The target is the putative septation protein SpoVG from Mycoplasmatota. The site is a helix that mixes greasy and charged side chains, together with a neighbouring strand.

Target sequence: MQVTDVKIRKISGESRLRGVASITFDNSFVLNDIRVIEGARGIFIAMPSRKTTKGTFRDIAHPVNTETRQIIEECIKVKYQDLLDNPVEEEHEK

Starting nanobody: QVQLQESGGGLVQPGGSLRLSCAASGSISSIQRMGWYRQPPGKQREWVATIIKFGTKLYADSVKGRFAISRDNAKNTVYLQMNDLKPEDTAVYYCNAKRNRKQSWGQGTQVTVSS

Here is the predicted structure of the unmutated complex.
Amino acid sequence: MQVTDVKIRKISGESRLRGVASITFDNSFVLNDIRVIEGARGIFIAMPSRKTTKGTFRDIAHPVNTETRQIIEECIKVKYQDLLDNPVEEEHEK
Amino acid sequence: QVQLQESGGGLVQPGGSLRLSCAASGSISSIQRMGWYRQPPGKQREWVATIIKFGTKLYADSVKGRFAISRDNAKNTVYLQMNDLKPEDTAVYYCNAKRNRKQSWGQGTQVTVSS
């Protein structure tokens, strides 16, 4: 399973949410709504999730091994850093 | 600390090819990622391509399909094969490596695409 595309939309605002990413595997499957979040130790990557009726969060999709998790996270971090270094003209999303 | 040395730059006609090399001191298998950046004349440095520890490769949209990054662990070397070169590819190309959250940079190699 190979990453074949990564897209990120930068999010500005007061929250710790810095971006929303999608990742495409094998030109065949896309995972949307991956969140780029500013944490205490730097940027971390959160899988798409939904809030359960009990008030907890459950991932809709997630990697099942460390290698795949690291691949997804590093791919998104590289593209996020590129977005920071070479910003696209004005996005006014909140 | 990783020390990086680029080579392979030069002058080439549009449509031509070049292969850049980046030799690393130490084991590159312990490096989280290695990649290439470029600084066009009068512009900010921009990302070109990255190879991640497990072999996954990423490219900037402007070079997809034309450039290929690869790694030779036996030689501690990362390559950038640049095909179908265009004048806008003219830049100083820098090798970059990230290990233990620290980045290391090469001194750069000039690539000029001109008639």
């Amino acid at each position: 399973m190979q990453v074949t595309d990564v897209k990120i939309r930068k999010i500005s605002g007061e929250s710790r949410l810095r971006g929303v990413a999608s990742i495409t595997f094998d030109n065949s499957f896309v995972l949307n709504d991956i969140r780029v979040i500013e944490g205490a130790r730097g940027i971390f990557i959160a899988m798409p999730s939904r809030k359960t009726t009990k008030g907890t969060f459950r991932d809709i999709a997630h990697p099942v091994n460390t290698e795949t998790r690291q691949i997804i996270e590093e791919c998104i971090k590289v593209k996020y850093q590129d977005l920071l270094d070479n910003p696209v003209e004005e996005e006014h999303e909140k | 600390q990783v020390q990086l040395q680029e080579s392979g730059g030069g002058l080439v006609q549009p449509g031509g090819s070049l292969r850049l090399s980046c030799a690393a001191s130490g084991s590159i298998s312990s490096i989280q990622r290695m990649g290439w950046y470029r600084q066009p004349p009068g512009k900010q440095r921009e990302w070109v391509a990255t190879i991640i520890k497990f072999g996954t490769k990423l490219y900037a949209d402007s070079v997809k399909g034309r450039f290929a990054i690869s790694r030779d662990n036996a030689k501690n070397t990362v390559y950038l094969q640049m095909n179908d070169l265009k004048p806008e590819d003219t830049a100083v190309y820098y090798c970059n490596a990230k290990r233990n959250r620290k980045q290391s940079w090469g001194q750069g190699t000039q690539v000029t695409v001109s008639s």

Numbering is sequential along each chain, not an antibody scheme. Structures and rankings alike are computed rather than measured, so a better rank means better predicted binding. Each round edits the template, the best design so far.

## Round 1

I52S ranks worse. In CDR2, Ile52 lies against target Glu74 and Cys75; with serine, the binder cannot be placed reliably. A small hydroxyl is probably a poor substitute for that hydrocarbon surface.

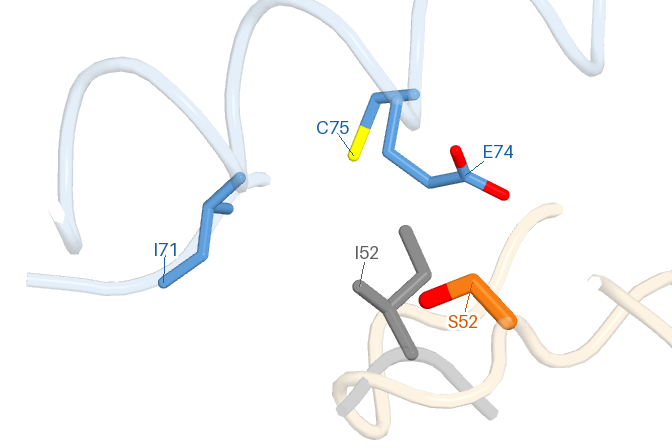
I52S beside target Ile71, Glu74 and Cys75, with the old side chain gray, the new one orange and target residues blue. Each close-up shows one of several predicted models, with close polar atoms joined by dashes; the text counts only contacts that most of the models share.

## Round 2

R101N leaves the rank about the same, and the template stays. CDR3's Arg101 hydrogen-bonds to the backbone of target Arg41, while asparagine finds no lasting partner. That bond appears dispensable.

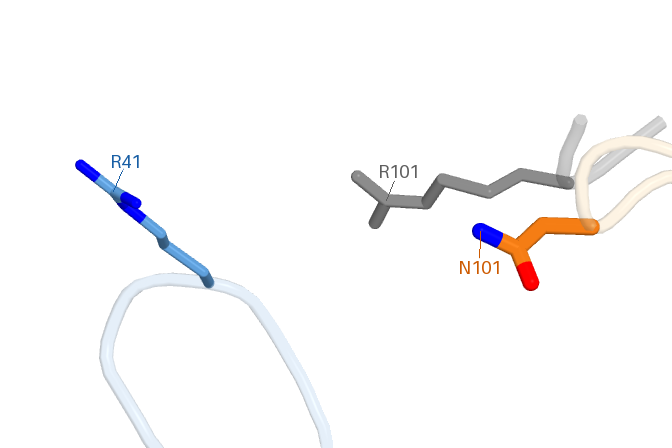
R101N near target Arg41.

## Round 3

I52F+L58P ranks far worse. Binder Ile52 and Leu58 together cover target Glu74, Cys75 and Val78, and the variant's pose is uncertain. The ring may crowd the helix, or proline may distort CDR2.

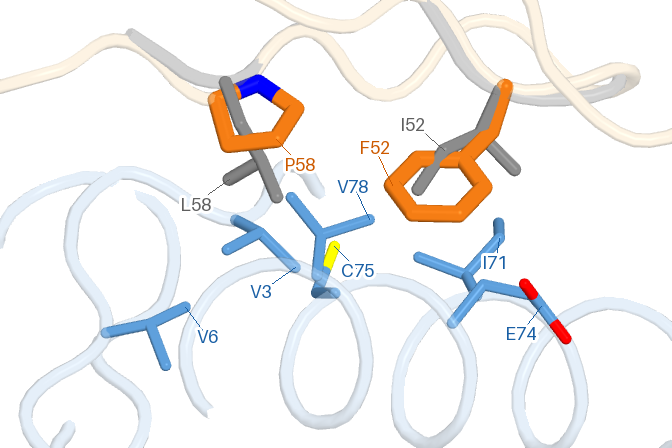
I52F+L58P laid onto the earlier pose, with target Glu74, Cys75 and Val78.

## Round 4

With Y59T+R101K the rank hardly moves, and neither edit is kept. Binder Tyr59 only grazes target Lys79, and Arg101 reaches the target backbone. Neither replacement makes a persistent contact, suggesting that both positions are peripheral.

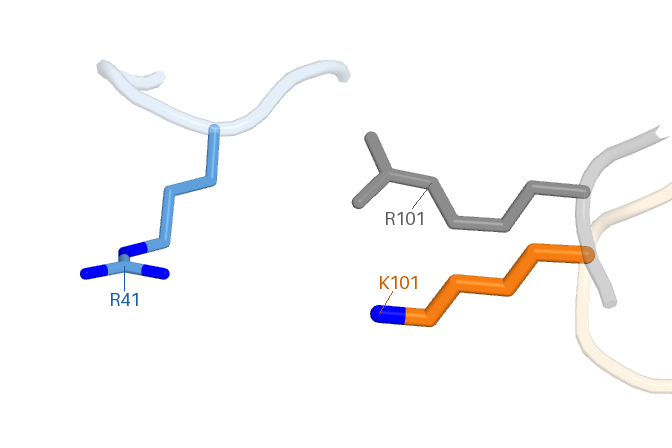
R101K near target Arg41.

## Round 5

T56V+K102E ranks worse, with no dependable pose. CDR2's Thr56 rests on target Val3 and Ile71, whereas CDR3's Lys102 has no regular partner. One edit removes a hydroxyl and the other reverses a charge; this round cannot separate their effects.

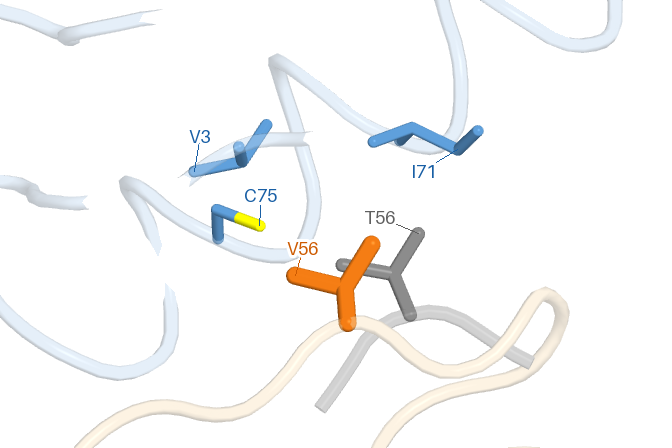
T56V with target Val3, Ile71 and Cys75.

## Round 6

The pair I52Q+Y59H ranks worse and leaves the docking unresolved. Since binder position 59 has already tolerated a change, the likelier cause is a polar amide replacing Ile52 against target Glu74 and Cys75.

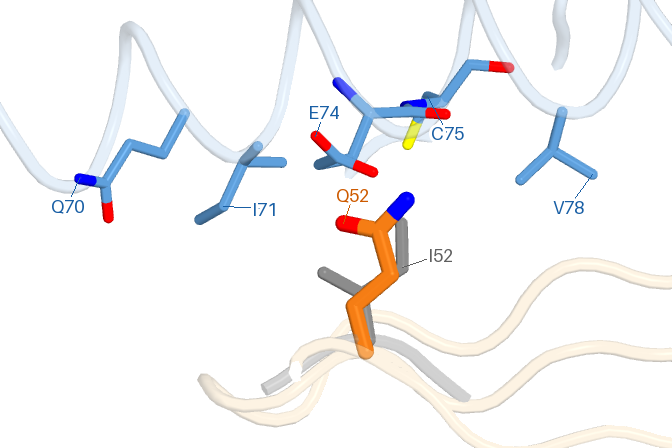
I52Q laid onto the earlier pose, with target Ile71, Glu74 and Cys75.

## Round 7

R33W ranks better and becomes the template. In CDR1, Arg33 forms a salt bridge with target Glu74 and touches Val78. Tryptophan gives up the bridge and lies across target Lys77, Val78 and Gln81. Its broad ring plausibly gains more by covering this stretch of helix than the charge pair provided.

Nearby, binder Tyr37 gains a hydrogen bond to target Asp82. Binder Ile52 moves from target Cys75 to Ile71, while binder Thr56 leaves Val3 and Ile71 for Cys75.

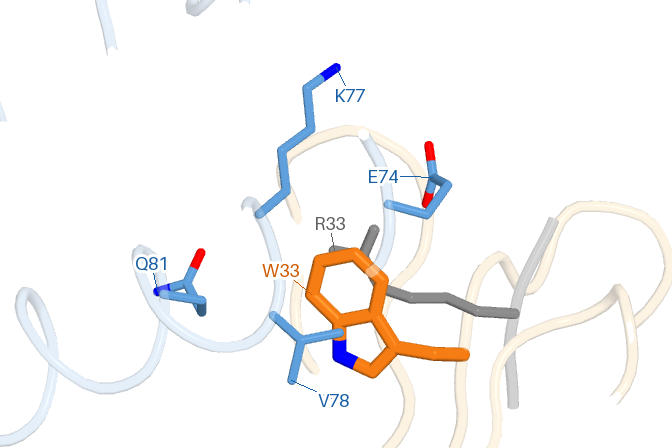
R33W with target Glu74, Lys77, Val78 and Gln81.

## Round 8

I52V+L58Y ranks far worse. In the template, Ile52 meets target Ile71, and Leu58 nestles among target Val6, Cys75 and Val78. The variant has no trustworthy pose. Valine may fall short, or tyrosine may be too large for the space between strand and helix.

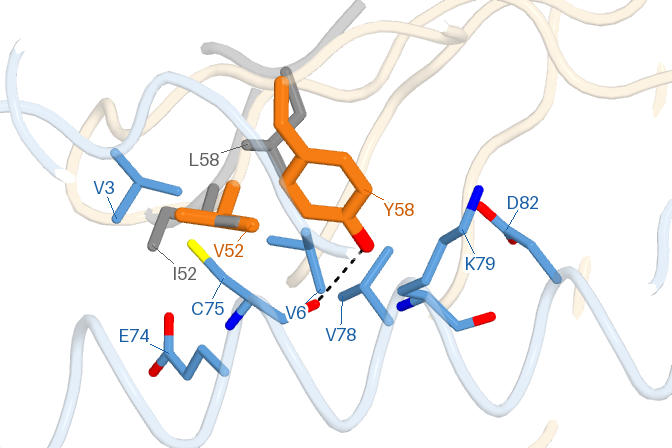
I52V+L58Y with target Val6, Cys75 and Val78.

## Round 9

W33R+F54L ranks worse. Binder Arg33 regains its salt bridge to target Glu74 but loses tryptophan's contacts with Lys77 and Gln81. In CDR2, Leu54 touches target Glu67 and Ile71, where phenylalanine touched Gln70 and Ile71.

The pose shifts: binder Lys98 also pairs with target Glu74, and binder Tyr37 loses its bond to Asp82. Given round 7, removing tryptophan probably explains at least part of the drop.

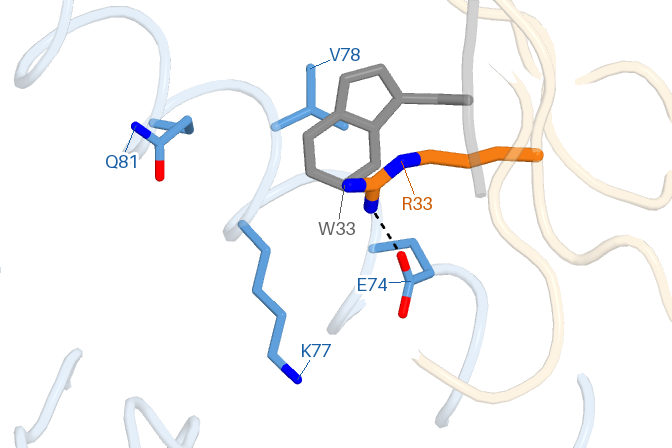
W33R with target Glu74, Lys77, Val78 and Gln81.

## Round 10

T56F+L58I ranks far worse, and the binder's placement becomes doubtful. Binder Thr56 and Leu58 both sit against target Cys75. Both replacements are hydrophobic, so shape is the likely problem, whether the bulky ring or isoleucine's branch close to the backbone.

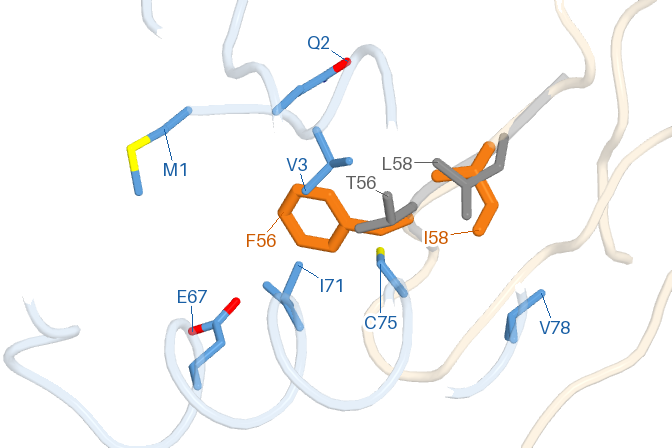
T56F+L58I with target Val3, Ile71, Cys75 and Val78.

## Round 11

Q32H+I52E ranks far worse, with no convincing pose. CDR1's Gln32 only brushes target Glu74, while binder Ile52 contacts Ile71. Putting a carboxylate on that greasy patch, near acidic Glu74, looks costly, though histidine may contribute.

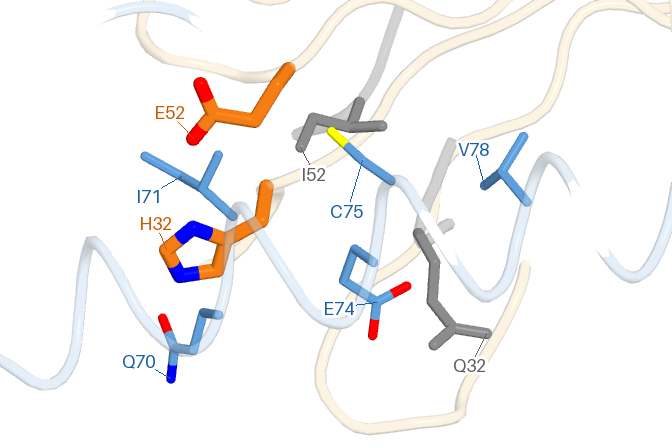
Q32H+I52E with target Ile71, Glu74 and Cys75.

## Round 12

T56V alone ranks about level with the template and is not adopted. Similar in shape to threonine, valine contacts target Ile71 instead of Cys75, while binder Ile52 makes the opposite exchange. Binder Trp33 and Leu58 lose touch with target Gln81 and Val6, respectively. The hydroxyl seems unnecessary, which points toward K102E in round 5, although that template was different.

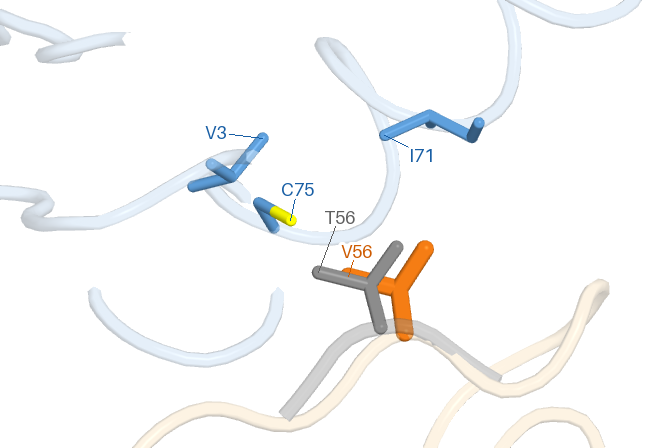
T56V with target Val3, Ile71 and Cys75.

## Round 13

T50M+Q103S ranks worse. CDR2's Thr50 sits on target Val78, but the longer methionine reaches Asp82 instead. CDR3's Gln103 touches target Gln81 and hydrogen-bonds to Asp85; serine keeps neither contact. The pose shifts, and binder Trp33 loses target Lys77. Either edit could be responsible.

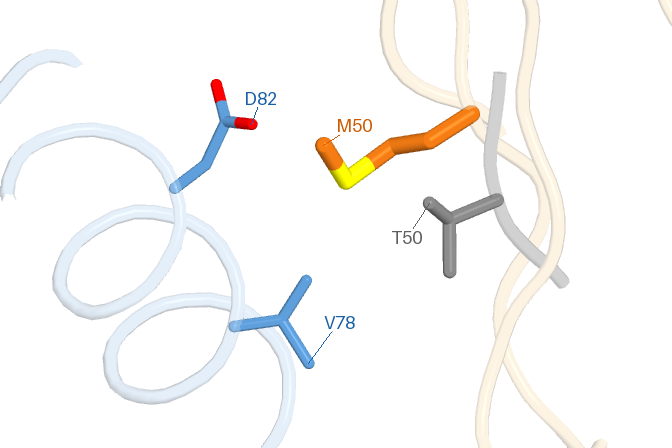
T50M with target Val78 and Asp82.

## Round 14

L58F+R101K ranks far worse and yields no reliable pose. Binder Arg101 only skims target Gly42, and lysine was tolerated there in round 4. Suspicion therefore falls on phenylalanine, which may not fit leucine's niche among target Val6, Cys75 and Val78.

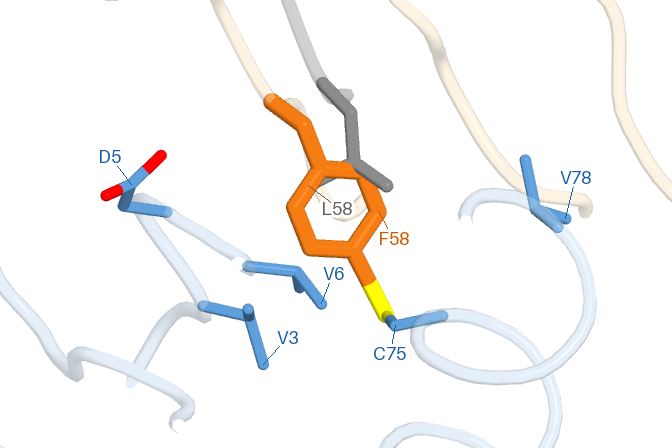
L58F with target Val6, Cys75 and Val78.

## Round 15

T50S+F54I also ranks far worse. Lacking threonine's methyl group, binder Ser50 loses target Val78, while binder Ile54 keeps Ile71 but not Gln70. Binder Leu58 also leaves Val78, although Ile52 moves onto it. Looser packing on the helix is a plausible cause, but neither edit is tested alone.

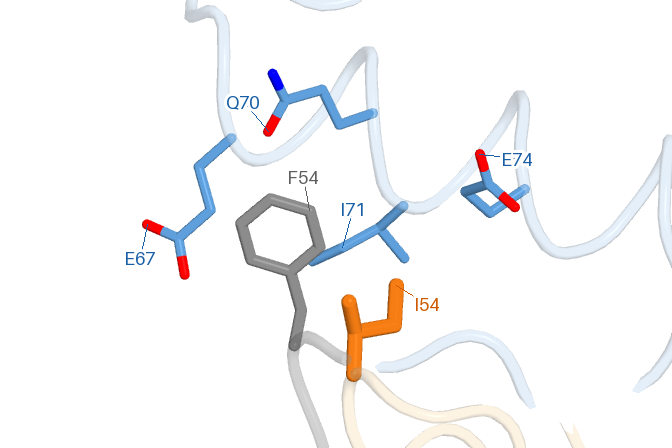
F54I with target Glu67, Gln70, Ile71 and Glu74.

## Round 16

Q32N+K98Y ranks better, and both edits enter the template. Where binder Gln32 only brushed target Glu74, the shorter asparagine rests against it and forms a hydrogen bond. In CDR3, Tyr98 replaces lysine's hydrogen bond to target Gln81 with packing. A better-placed amide and a flat ring could each help.

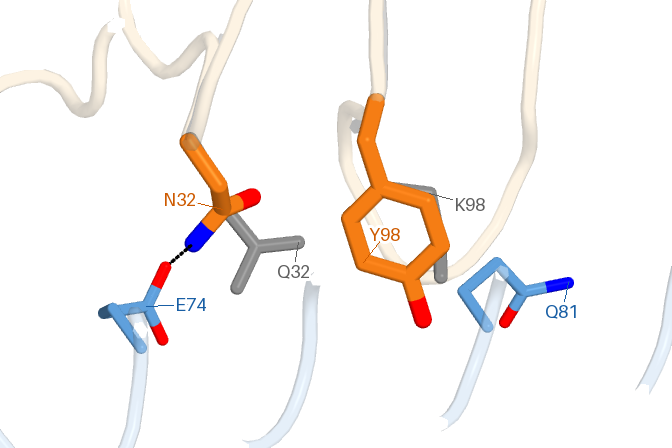
Q32N+K98Y with target Glu74 and Gln81.

## Round 17

F54K+Q103T ranks better and is carried forward. Binder Lys54 loses phenylalanine's contact with target Gln70 but keeps Ile71, presumably through its hydrocarbon stem. Binder Thr103 gives up target Gln81, but retains the hydrogen bond to Asp85 and now lies against that residue too.

Binder Tyr98 adds a hydrogen bond to target Gln81, and binder Tyr37 reaches Asn86. A closer fit at this end of the helix may explain the gain, though the credit cannot be divided between the edits.

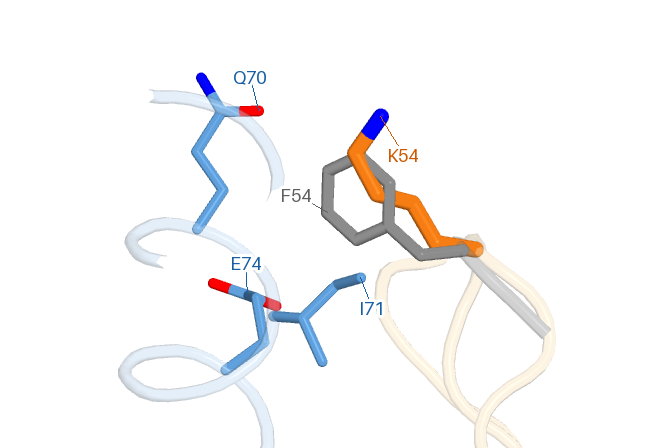
F54K with target Gln70, Ile71 and Glu74.

## What this target wants

The best design carries Q32N+R33W+F54K+K98Y+Q103T. It ranks far better than the start, and its interface is predicted with confidence.

Final sequence: QVQLQESGGGLVQPGGSLRLSCAASGSISSINWMGWYRQPPGKQREWVATIIKKGTKLYADSVKGRFAISRDNAKNTVYLQMNDLKPEDTAVYYCNAYRNRKTSWGQGTQVTVSS

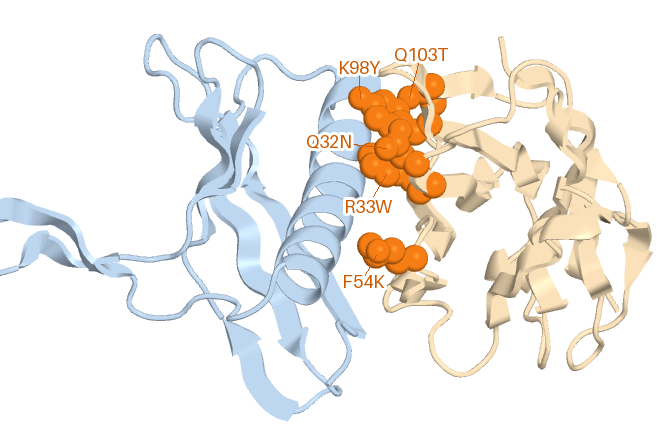
The final complex, with the target pale blue, the binder pale orange and the changed side chains as orange spheres.

The predictions favor a closely fitted, largely nonpolar cover for the target helix. The clearest preference is for binder Trp33 over arginine, spanning target Lys77, Val78 and Gln81. In CDR2, they favor keeping Thr50 on target Val78, Ile52 on Ile71, and Leu58 between Val6 and Cys75. Binder position 56 accepts compact threonine or valine, and position 54 can reach target Ile71 without a ring.

Around this core, the favored design uses hydrogen bonds: binder Tyr98 to target Gln81, Thr103 to Asp85, and framework Tyr37 and Arg45 to Asp82 and Asn86, respectively. The framework also lays Trp47 against target Lys79 and forms salt bridges from Lys64 to target Asp5 and from Asp61 to target Lys7. The framework contacts are not tested by any edit.

The predictions argue against polar or charged residues at binder position 52, rings at 58, and resizing Thr50, though most of that evidence comes from paired edits. Binder positions 59 and 101 appear to contribute little.